Replacements in an antibody Fv modelled against a bacterial excisionase

Target, excisionase: MTTERWASVEDVARHLGVAKDSVYRWIETRSLPAHKIRRLWKFQLSEVDEWVRAGGADAHDGAAKGGPR

Starting heavy and light chains, each numbered sequentially: VH: EVQLLESGGGVVQPGGSLRLSCAASGFTYDLFFSNWVRQAPGRGLEWVSAIFGGDADTYYADSVKGRFTISRDNSKNTLYLQMNSLRAEDTAVYYCAKDAYLPDDPDRVEHIIYWGQGTLVTVSS VL: DIVMTQSPLSLPVTPGEPASISCRSSQSLVFFDGYNLLDWYLQKPGQSPQLLIYLVSNRASGVPDRFSGSGSGTDFTLKISRVEAEDVGVYYCMQYVDDTLTFGQGTRLEIK

Co-folded model of the target and the binder:
């Protein structure tokens, strides 16, 4: 069994290919799974990957709009 | 602009109770810690308690565990400290203090930035 | 429990001269991500505390560059290169590597 290491905001930003500001915003707006540890945001990349697979990164923050036309 | 205003201090007998309030304004989202910090007359600063705005997890100094309860009312943007079983050593000015990010910190580590003016609690026999 | 010990507790300084304040912790303040979780606060007479230095060495907004912080692990130092009258007050180090926060006892800086 491999113990998963804690990832930083920078690690998540690199992992997802986005800016750090997007990661911070998604904690607030899209429930990106995050843990506040010693006043820093830390992540488990396995939880982030599950959130991505559930559509968390694609469906909300200004991407999907309107009805079918 | 962030503003913090404490109230509810006063004189109380040992074994008594008191509830402190901290009215807060000037922020639009609250994924930060809110804190109570006290200072006995002529003494240094002592952190008392914190609550995290996200999941409302609470933290306490050993000196107050079991006696003090920190809470928030989100609808009033108000932080509370319920103090029970008060002792003479609880006599202090109590500050409400709010974490924030420094604008130039790219890693957004939060720090205690905003402080109220303090409210005096006196526990006298 | 992490104990924070400051030295000296009283620091009379001639204006224009340097000042140095030591802060020592009973345990390492290095978080597993490499940060040293140590801040400095100043409480001027009759005022609430204010953040002075964060993460060992970074000045908070509006803090003059005559203030500097250094150190790592268990030993930290705050320096003032040229003390001015407005620097009078009590200086506190604070750790937050634990889930409780601990201040040092404070160092009272006075003009002599």
């Amino acid at each position: 069994m491999t113990t998963e290491r804690w990832a930083s905001v920078e690690d998540v930003a690199r992992h997802l290919g986005v800016a750090k500001d997007s990661v911070y915003r998604w904690i607030e707006t899209r429930s990106l799974p995050a843990h506040k540890i010693r006043r820093l945001w830390k992540f488990q990349l396995s939880e982030v990957d599950e959130w991505v697979r559930a559509g968390g990164a694609d469906a909300h923050d200004g991407a999907a709009k309107g009805g079918p036309r | 602009e962030v503003q913090l205003l404490e109230s509810g201090g006063g004189v109380v007998q040992p074994g008594g109770s008191l509830r402190l309030s901290c009215a807060a304004s000037g922020f639009t989202y609250d994924l930060f810690f809110s804190n109570w910090v006290r200072q006995a007359p002529g003494r240094g600063l002592e952190w008392v308690s914190a609550i995290f705005g996200g999941d409302a997890d609470t933290y306490y100094a050993d000196s107050v565990k079991g006696r003090f309860t920190i809470s928030r009312d989100n609808s009033k943007n108000t932080l509370y400290l319920q103090m029970n079983s008060l002792r003479a050593e609880d006599t202090a000015v109590y500050y409400c203090a709010k974490d924030a990010y420094l604008p130039d910190d790219p890693d957004r580590v939060e720090h205690i930035i905003y402080w109220g003016q303090g409210t005096l609690v006196t526990v006298s026999s | 429990d992490i104990v924070m010990t400051q030295s000296p507790l009283s620091l009379p300084v001639t204006p224009g001269e340097p000042a140095s304040i030591s802060c020592r912790s009973s345990q390492s303040l290095v978080f597993f991500d490499g940060y040293n979780l140590l801040d400095w606060y100043l409480q001027k007479p009759g005022q609430s505390p204010q953040l002075l230095i964060y993460l060992v060495s970074n000045r908070a907004s509006g803090v003059p560059d005559r203030f500097s912080g250094s150190g790592s692990g268990t030993d930290f130092t705050l320096k003032i290169s040229r003390v001015e009258a407005e620097d009078v007050g009590v200086y506190y180090c604070m750790q937050y590597v634990d889930d409780t926060l601990t201040f040092g006892q404070g160092t009272r800086l006075e003009i002599k």

Every structure and binding outcome described here was computed, and none was measured.

Step 1. Given D to N at heavy position 30, G to S at heavy 53, R to L at heavy 108 and L to F at light 37, the variant was expected to surpass the starting design in binding. The start had no reliable pose, but now heavy L108, in CDR-H3, packed against target V9 and K20. Heavy N30 only grazed target E28, and heavy S53 and light F37 made no stable contact. Leucine plausibly suited a valine and a lysine better than positive arginine did, though no replacement was isolated. This variant became the template.

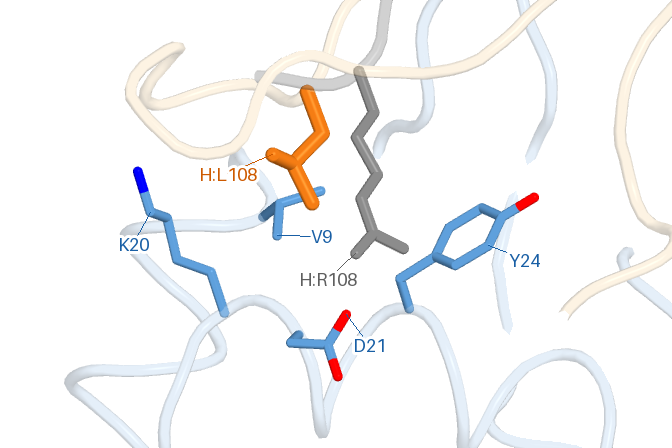
Heavy R to L at position 108 near target V9, K20, D21 and Y24, with the old side chain gray, the new one orange and target residues blue. The close-ups each come from a single predicted structure, whose polar contacts are dashed; a bond that most other predictions lack is treated as absent in the text.

Step 2. With V to H at heavy position 109 and E to D at heavy 110, the binder was predicted to track the template closely. Heavy V109 had brushed target R39 and L40, whereas histidine packed on L40. The shorter acid at 110 preserved the salt bridge to target K36, along with the packing and backbone hydrogen bond at R39, so either acid apparently served. Neither replacement was kept.

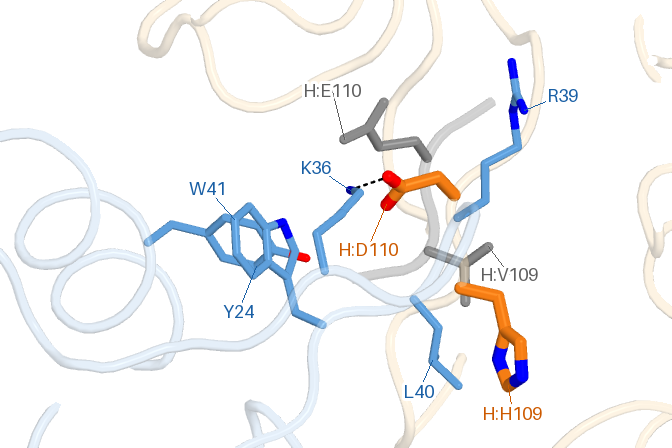
Heavy V to H at position 109 and E to D at 110, with target Y24, K36, R39, L40 and W41.

Step 3. After P to D at heavy position 106, in CDR-H3, predicted affinity was maintained. Proline had lain lightly against target E10 and K20. Aspartate made backbone hydrogen bonds with target S8 and E10 but brought its negative charge close to E10, which may have cancelled the benefit. Heavy L108 meanwhile exchanged target K20 for W41. The template stood.

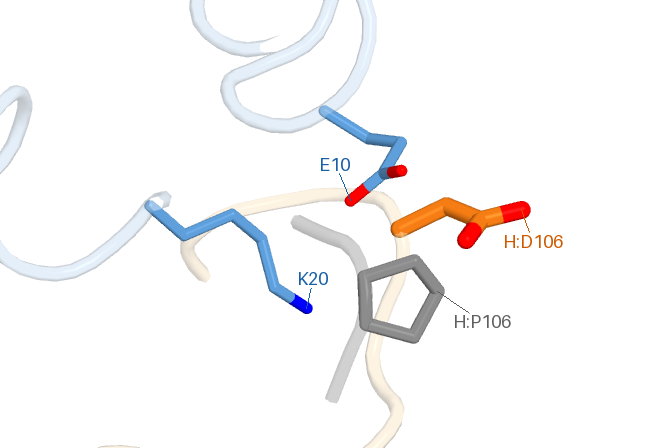
Heavy P to D at position 106, with target E10 and K20.

Step 4. Given E to Y at heavy position 110 and F to D at light 31, the variant was expected to bind less well than the template. It had no dependable pose. Heavy E110 had paired with target K36 and contacted R39, while light F31, in CDR-L1, had packed on target I37 and R38. Losing either the salt bridge or the aromatic packing could have been responsible, and both replacements were dropped.

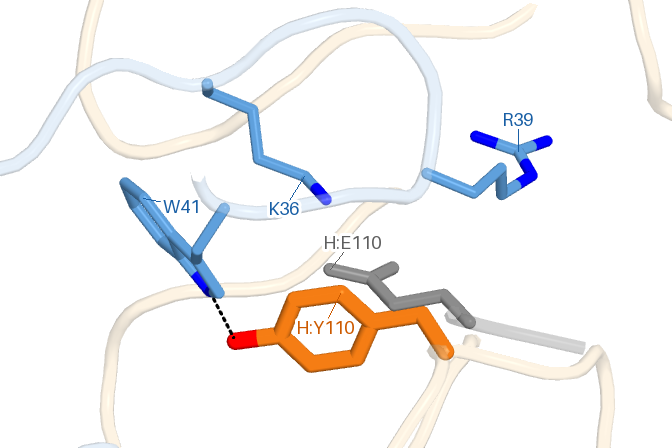
Heavy E to Y at position 110, with target K36, R39 and W41.

Step 5. Carrying Y to S at heavy position 101 and F to P at light 32, the binder stayed level with the template in predicted binding. Serine still packed on target Y24 but lacked tyrosine's hydrogen bond to D21. Proline gave up the phenylalanine's packing on target W6, I37 and K42. New hydrogen bonds from heavy Y29 and E110 to target Y24, and packing of light F37 on target R38, perhaps compensated. The template was unchanged.

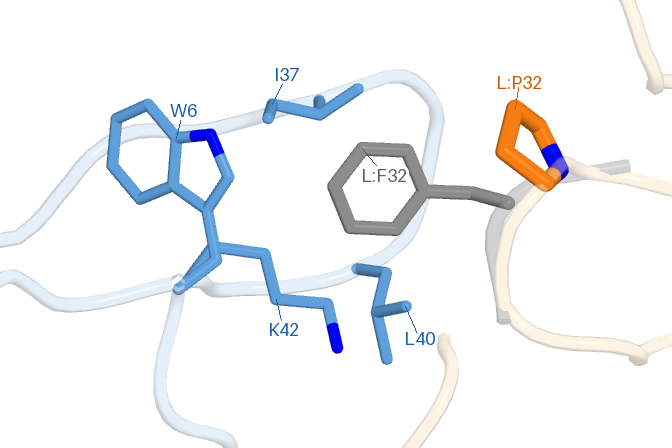
Light F to P at position 32, with target W6, I37, L40 and K42.

Step 6. With F to P at heavy position 52 and D to V at heavy 107, predicted affinity decreased. No trustworthy pose remained. Heavy F52, in CDR-H2, had rested on the target strand residues K36 and W41, and heavy D107 had hydrogen-bonded to target S8. Proline offers less packing surface and valine has no polar side chain, so either could have contributed. Both were discarded.

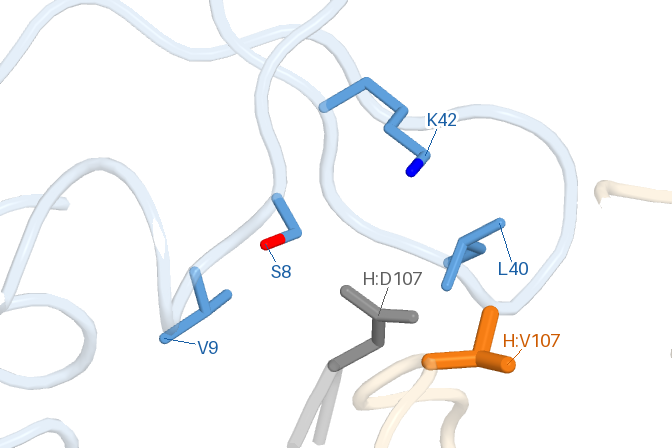
Heavy D to V at position 107, with the variant laid onto the earlier pose beside target S8, V9, L40 and K42.

Step 7. Given L to V at heavy position 31, in CDR-H1, the variant was expected to equal the template in binding. Leucine had packed on I27 and E28 of a target helix. Valine packed on target Y24 and E28 and made a backbone hydrogen bond with K36. A smaller aliphatic side chain thus seemed acceptable, but leucine stayed.

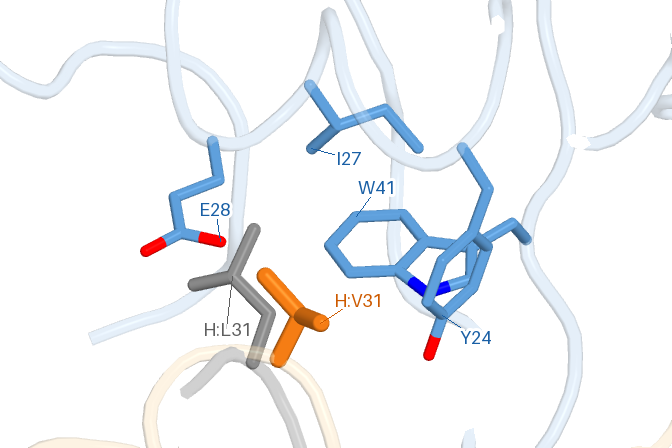
Heavy L to V at position 31, with target Y24, I27, E28 and W41.

Step 8. With Y to H at heavy position 29, the binder was predicted to outbind the template. The contacts of this CDR-H1 residue did little to explain why, since tyrosine had skimmed target D21 and E28 and histidine skimmed only E28. Nearby heavy L31 gained packing on target Y24, so the smaller ring may have helped the loop settle. The variant became the template.

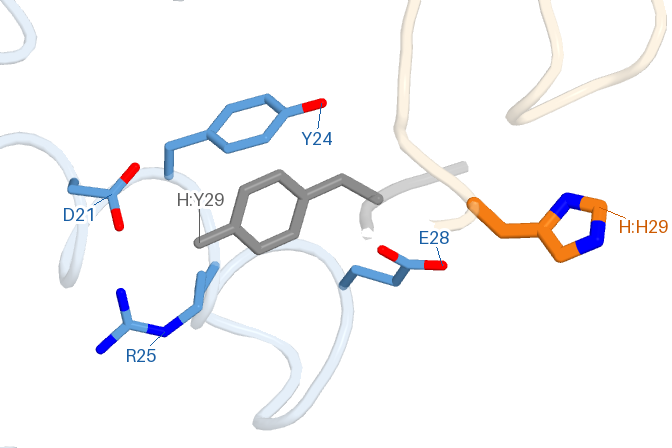
Heavy Y to H at position 29, with target D21, Y24, R25 and E28.

Step 9. Following L to G at heavy position 31 and F to L at heavy 32, predicted affinity fell. Heavy L31 had packed on target Y24, I27, E28 and W41, with a backbone hydrogen bond to Y24, and heavy F32 had also leaned on Y24. Neither new residue held a contact. Fresh packing by heavy Y101, heavy L108 and light Y35 apparently could not make up for this lost nonpolar surface. The pair was dropped.

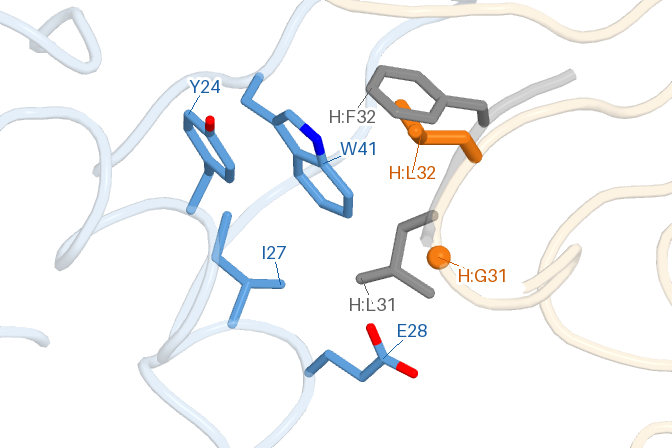
Heavy L to G at position 31 and F to L at 32, with target Y24, I27, E28 and W41.

Step 10. Given D to E at heavy position 105, the variant was expected to bind more tightly than the template. Both acids made a backbone hydrogen bond with target K20, so the effect was probably indirect. Further along CDR-H3, heavy P106 gained a backbone hydrogen bond with target S8, and heavy L108 gained one with target W41 as well as packing on Y24. Heavy L31 and F32 let go of target Y24. The replacement entered the template.

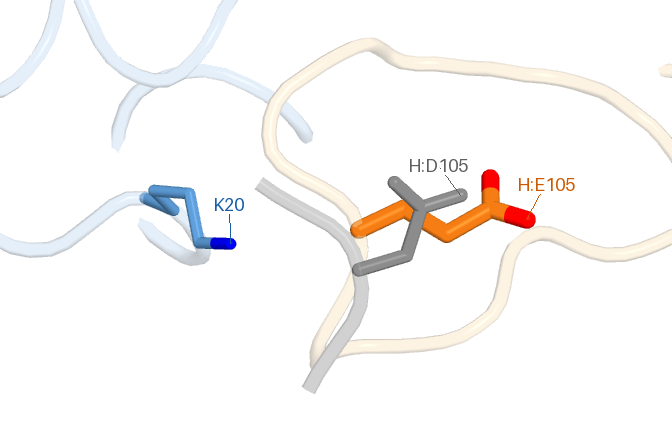
Heavy D to E at position 105, with target K20.

Step 11. With H to Y at heavy position 29, the binder was predicted to underperform the template. In this template histidine packed on target Y24 and R25 and hydrogen-bonded to E28, whereas tyrosine only packed on E28. The compact polar ring appeared to fit the helix better in this setting, and it was retained.

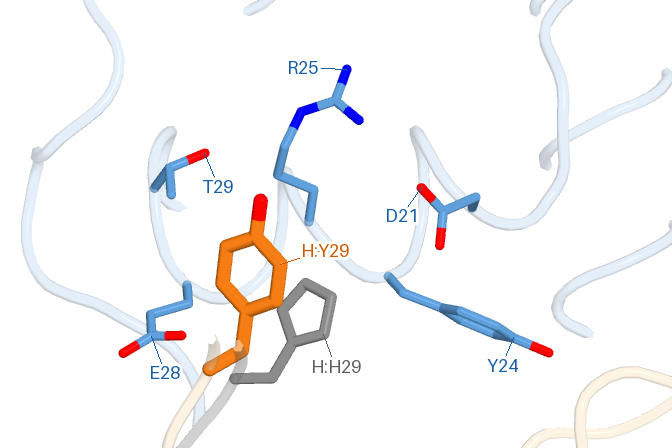
Heavy H to Y at position 29, with target D21, Y24, R25, E28 and T29.

Step 12. After F to Y at heavy position 33 and E to Y at heavy 110, predicted affinity increased. Heavy Y33 kept the phenylalanine's packing on target K36 and R39 and added hydrogen bonds to K36 and the R38 backbone. Heavy Y110 kept the glutamate's contacts with target R39 and W41, added packing on Y24 and W41, and hydrogen-bonded to Y24. Both sites seemed to suit a ring with a hydroxyl, though the credit could not be divided. The result also cast suspicion on light D31 in step 4, albeit in a different template. Both tyrosines were carried forward.

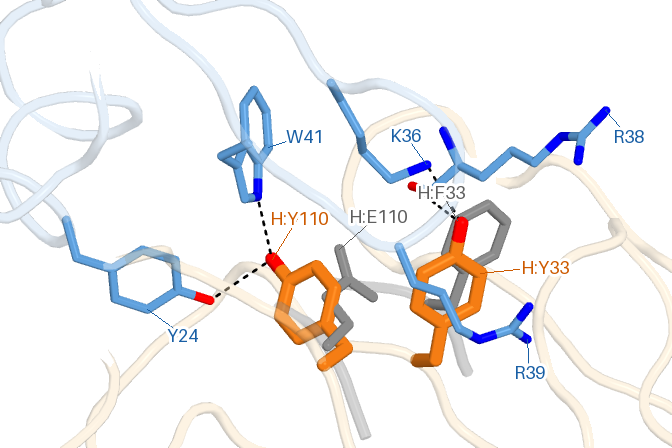
Heavy F to Y at position 33 and E to Y at 110, with target Y24, K36, R38, R39 and W41.

Step 13. Given D to Q at heavy position 107, the variant was expected to fall short of the template in binding. Aspartate had packed on target S8 and L40 and formed a salt bridge with K42. Glutamine stayed on L40 but left S8 and offered K42 only a neutral hydrogen bond. Despite gains elsewhere, including a salt bridge from light D99 to target R38, the short acid seemed the better match and was kept.

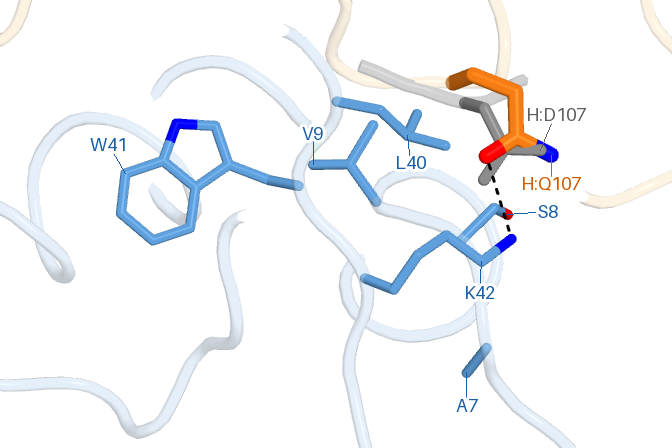
Heavy D to Q at position 107, with target A7, S8, V9, L40, W41 and K42.

Step 14. With F to V at heavy position 32, Y to E at heavy 33, D to Q at light 33 and Y to E at light 96, the binder was predicted to trail the template by a wide margin. The pose shifted. Heavy E33 left the tyrosine's site at target K36, R38 and R39, pairing with K20 and contacting Y24 while lying near the like-charged E10. Light Q33 packed on target W6 in place of the salt bridge to K42, and light E96 hardly reached target R39, where tyrosine had packed. Heavy V32 sat more firmly on target Y24 than phenylalanine had. No single cause could be assigned, and none of these replacements was kept.

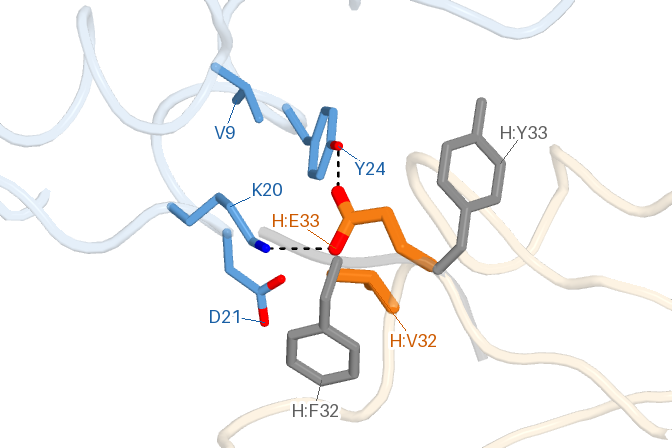
Heavy F to V at position 32 and Y to E at 33, with the old binder laid onto the new pose beside target V9, K20, D21 and Y24.

Step 15. On changing Y to R at heavy position 110, predicted affinity dropped sharply. Arginine kept the backbone hydrogen bond with target R39 and packing on W41, but lost tyrosine's hydrogen bonds to Y24 and W41 and its packing on Y24 and R39. Heavy N30 also released target E28. Since acids had been tolerated here, positive charge near target K36 and R39 probably added to the cost. Tyrosine remained.

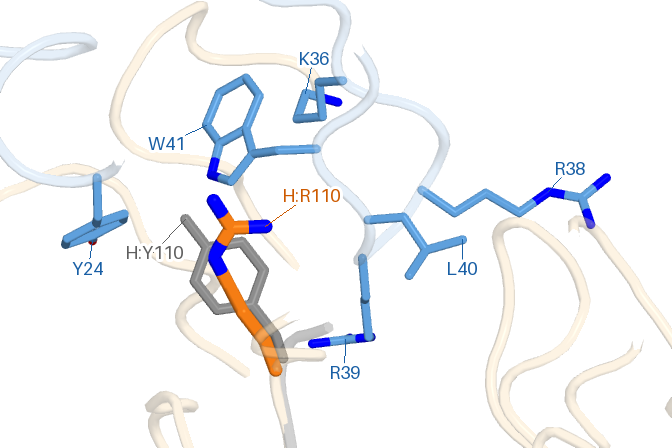
Heavy Y to R at position 110, with target Y24, K36, R38, R39, L40 and W41.

Step 16. Given H to Y at heavy position 29, now in the template from step 12, the variant was expected to match that template in binding. Histidine had hydrogen-bonded to target D21 and packed on Y24, while tyrosine packed on Y24 and R25. Extra packing may have offset the missing bond, which suggested that histidine's earlier advantage depended on its surroundings. The template kept histidine.

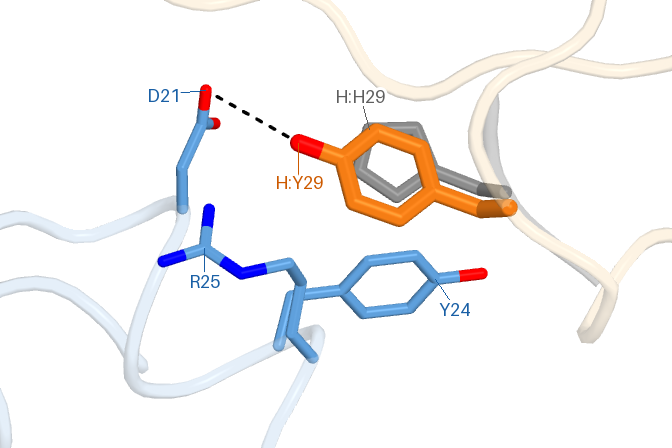
Heavy H to Y at position 29, with target D21, Y24 and R25.

Step 17. With P to D at heavy position 106, the binder was predicted to perform much like the template. Both residues made backbone hydrogen bonds with target S8 and E10 and packed on E10. Aspartate added a backbone bond with target V9 but again put like charge beside E10, probably an even trade as in step 3. Proline stayed.

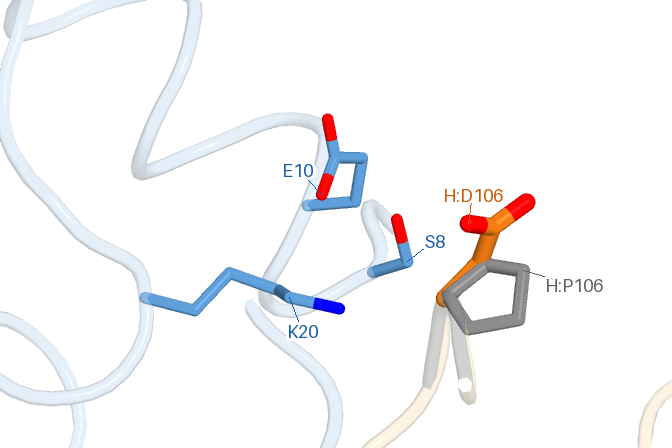
Heavy P to D at position 106, with target S8, E10 and K20.

Step 18. After Y to R at heavy position 33, predicted affinity decreased greatly. The model no longer placed the binder with confidence. Tyrosine had packed on target K36 and R39 and hydrogen-bonded to K36 and the R38 backbone. Arginine likely lost the ring's fit while adding positive charge to an already basic patch, and it was not adopted.

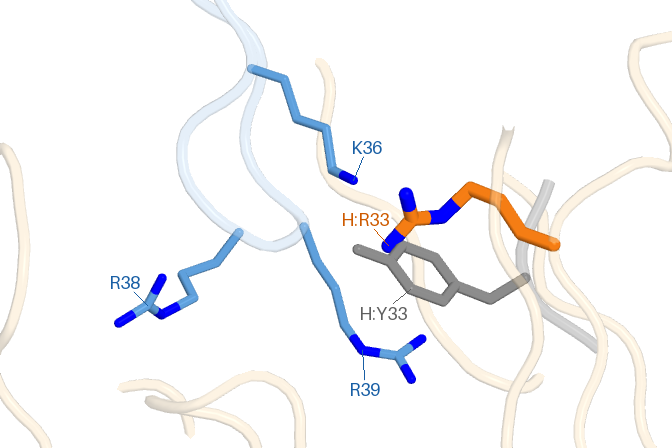
Heavy Y to R at position 33, with target K36, R38 and R39.

The best design overall was the template from step 12, carrying heavy H29, N30, Y33, S53, E105, L108 and Y110 and light F37. It was predicted to bind far better than the start, with moderate confidence in the modelled interface.

Final sequences: VH: EVQLLESGGGVVQPGGSLRLSCAASGFTHNLFYSNWVRQAPGRGLEWVSAIFSGDADTYYADSVKGRFTISRDNSKNTLYLQMNSLRAEDTAVYYCAKDAYLPDEPDLVYHIIYWGQGTLVTVSS VL: DIVMTQSPLSLPVTPGEPASISCRSSQSLVFFDGYNFLDWYLQKPGQSPQLLIYLVSNRASGVPDRFSGSGSGTDFTLKISRVEAEDVGVYYCMQYVDDTLTFGQGTRLEIK

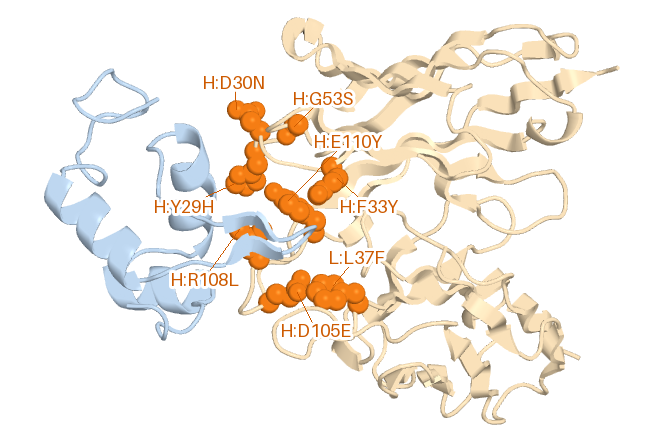
The final complex, with the target pale blue, the binder pale orange and side chains that differ from the start as orange spheres.

The predictions favored aromatic and acidic side chains against the target's basic stretch from K36 to K42. Tyrosines at heavy 33 and 110 combined packing with hydrogen bonds, the first at target K36, R38 and R39 and the second at Y24, R39 and W41. Aspartate at heavy 107 paired with target K42 and was preferred to glutamine. Further salt bridges, none tested alone, joined heavy D99 to target R39, light D98 to target R38 and light D33 to target K42.

Nonpolar packing came from heavy L108 on target V9, Y24 and W41, an aliphatic residue at heavy 31 on the target helix bearing Y24, I27 and E28, and phenylalanines at heavy 52 and light 31 on target K36 and I37 respectively. Heavy 105 and 106 worked largely through backbone bonds, with glutamate favored at 105 and either proline or aspartate accepted at 106. Histidine at heavy 29 was favored in some settings only.

Above all, the predictions argued against arginine at heavy 33 or 110. They also discouraged removing the charge at heavy 107 and, on the weaker evidence of combined replacements, stripping the nonpolar side chains from heavy 31, heavy 52 or light 31.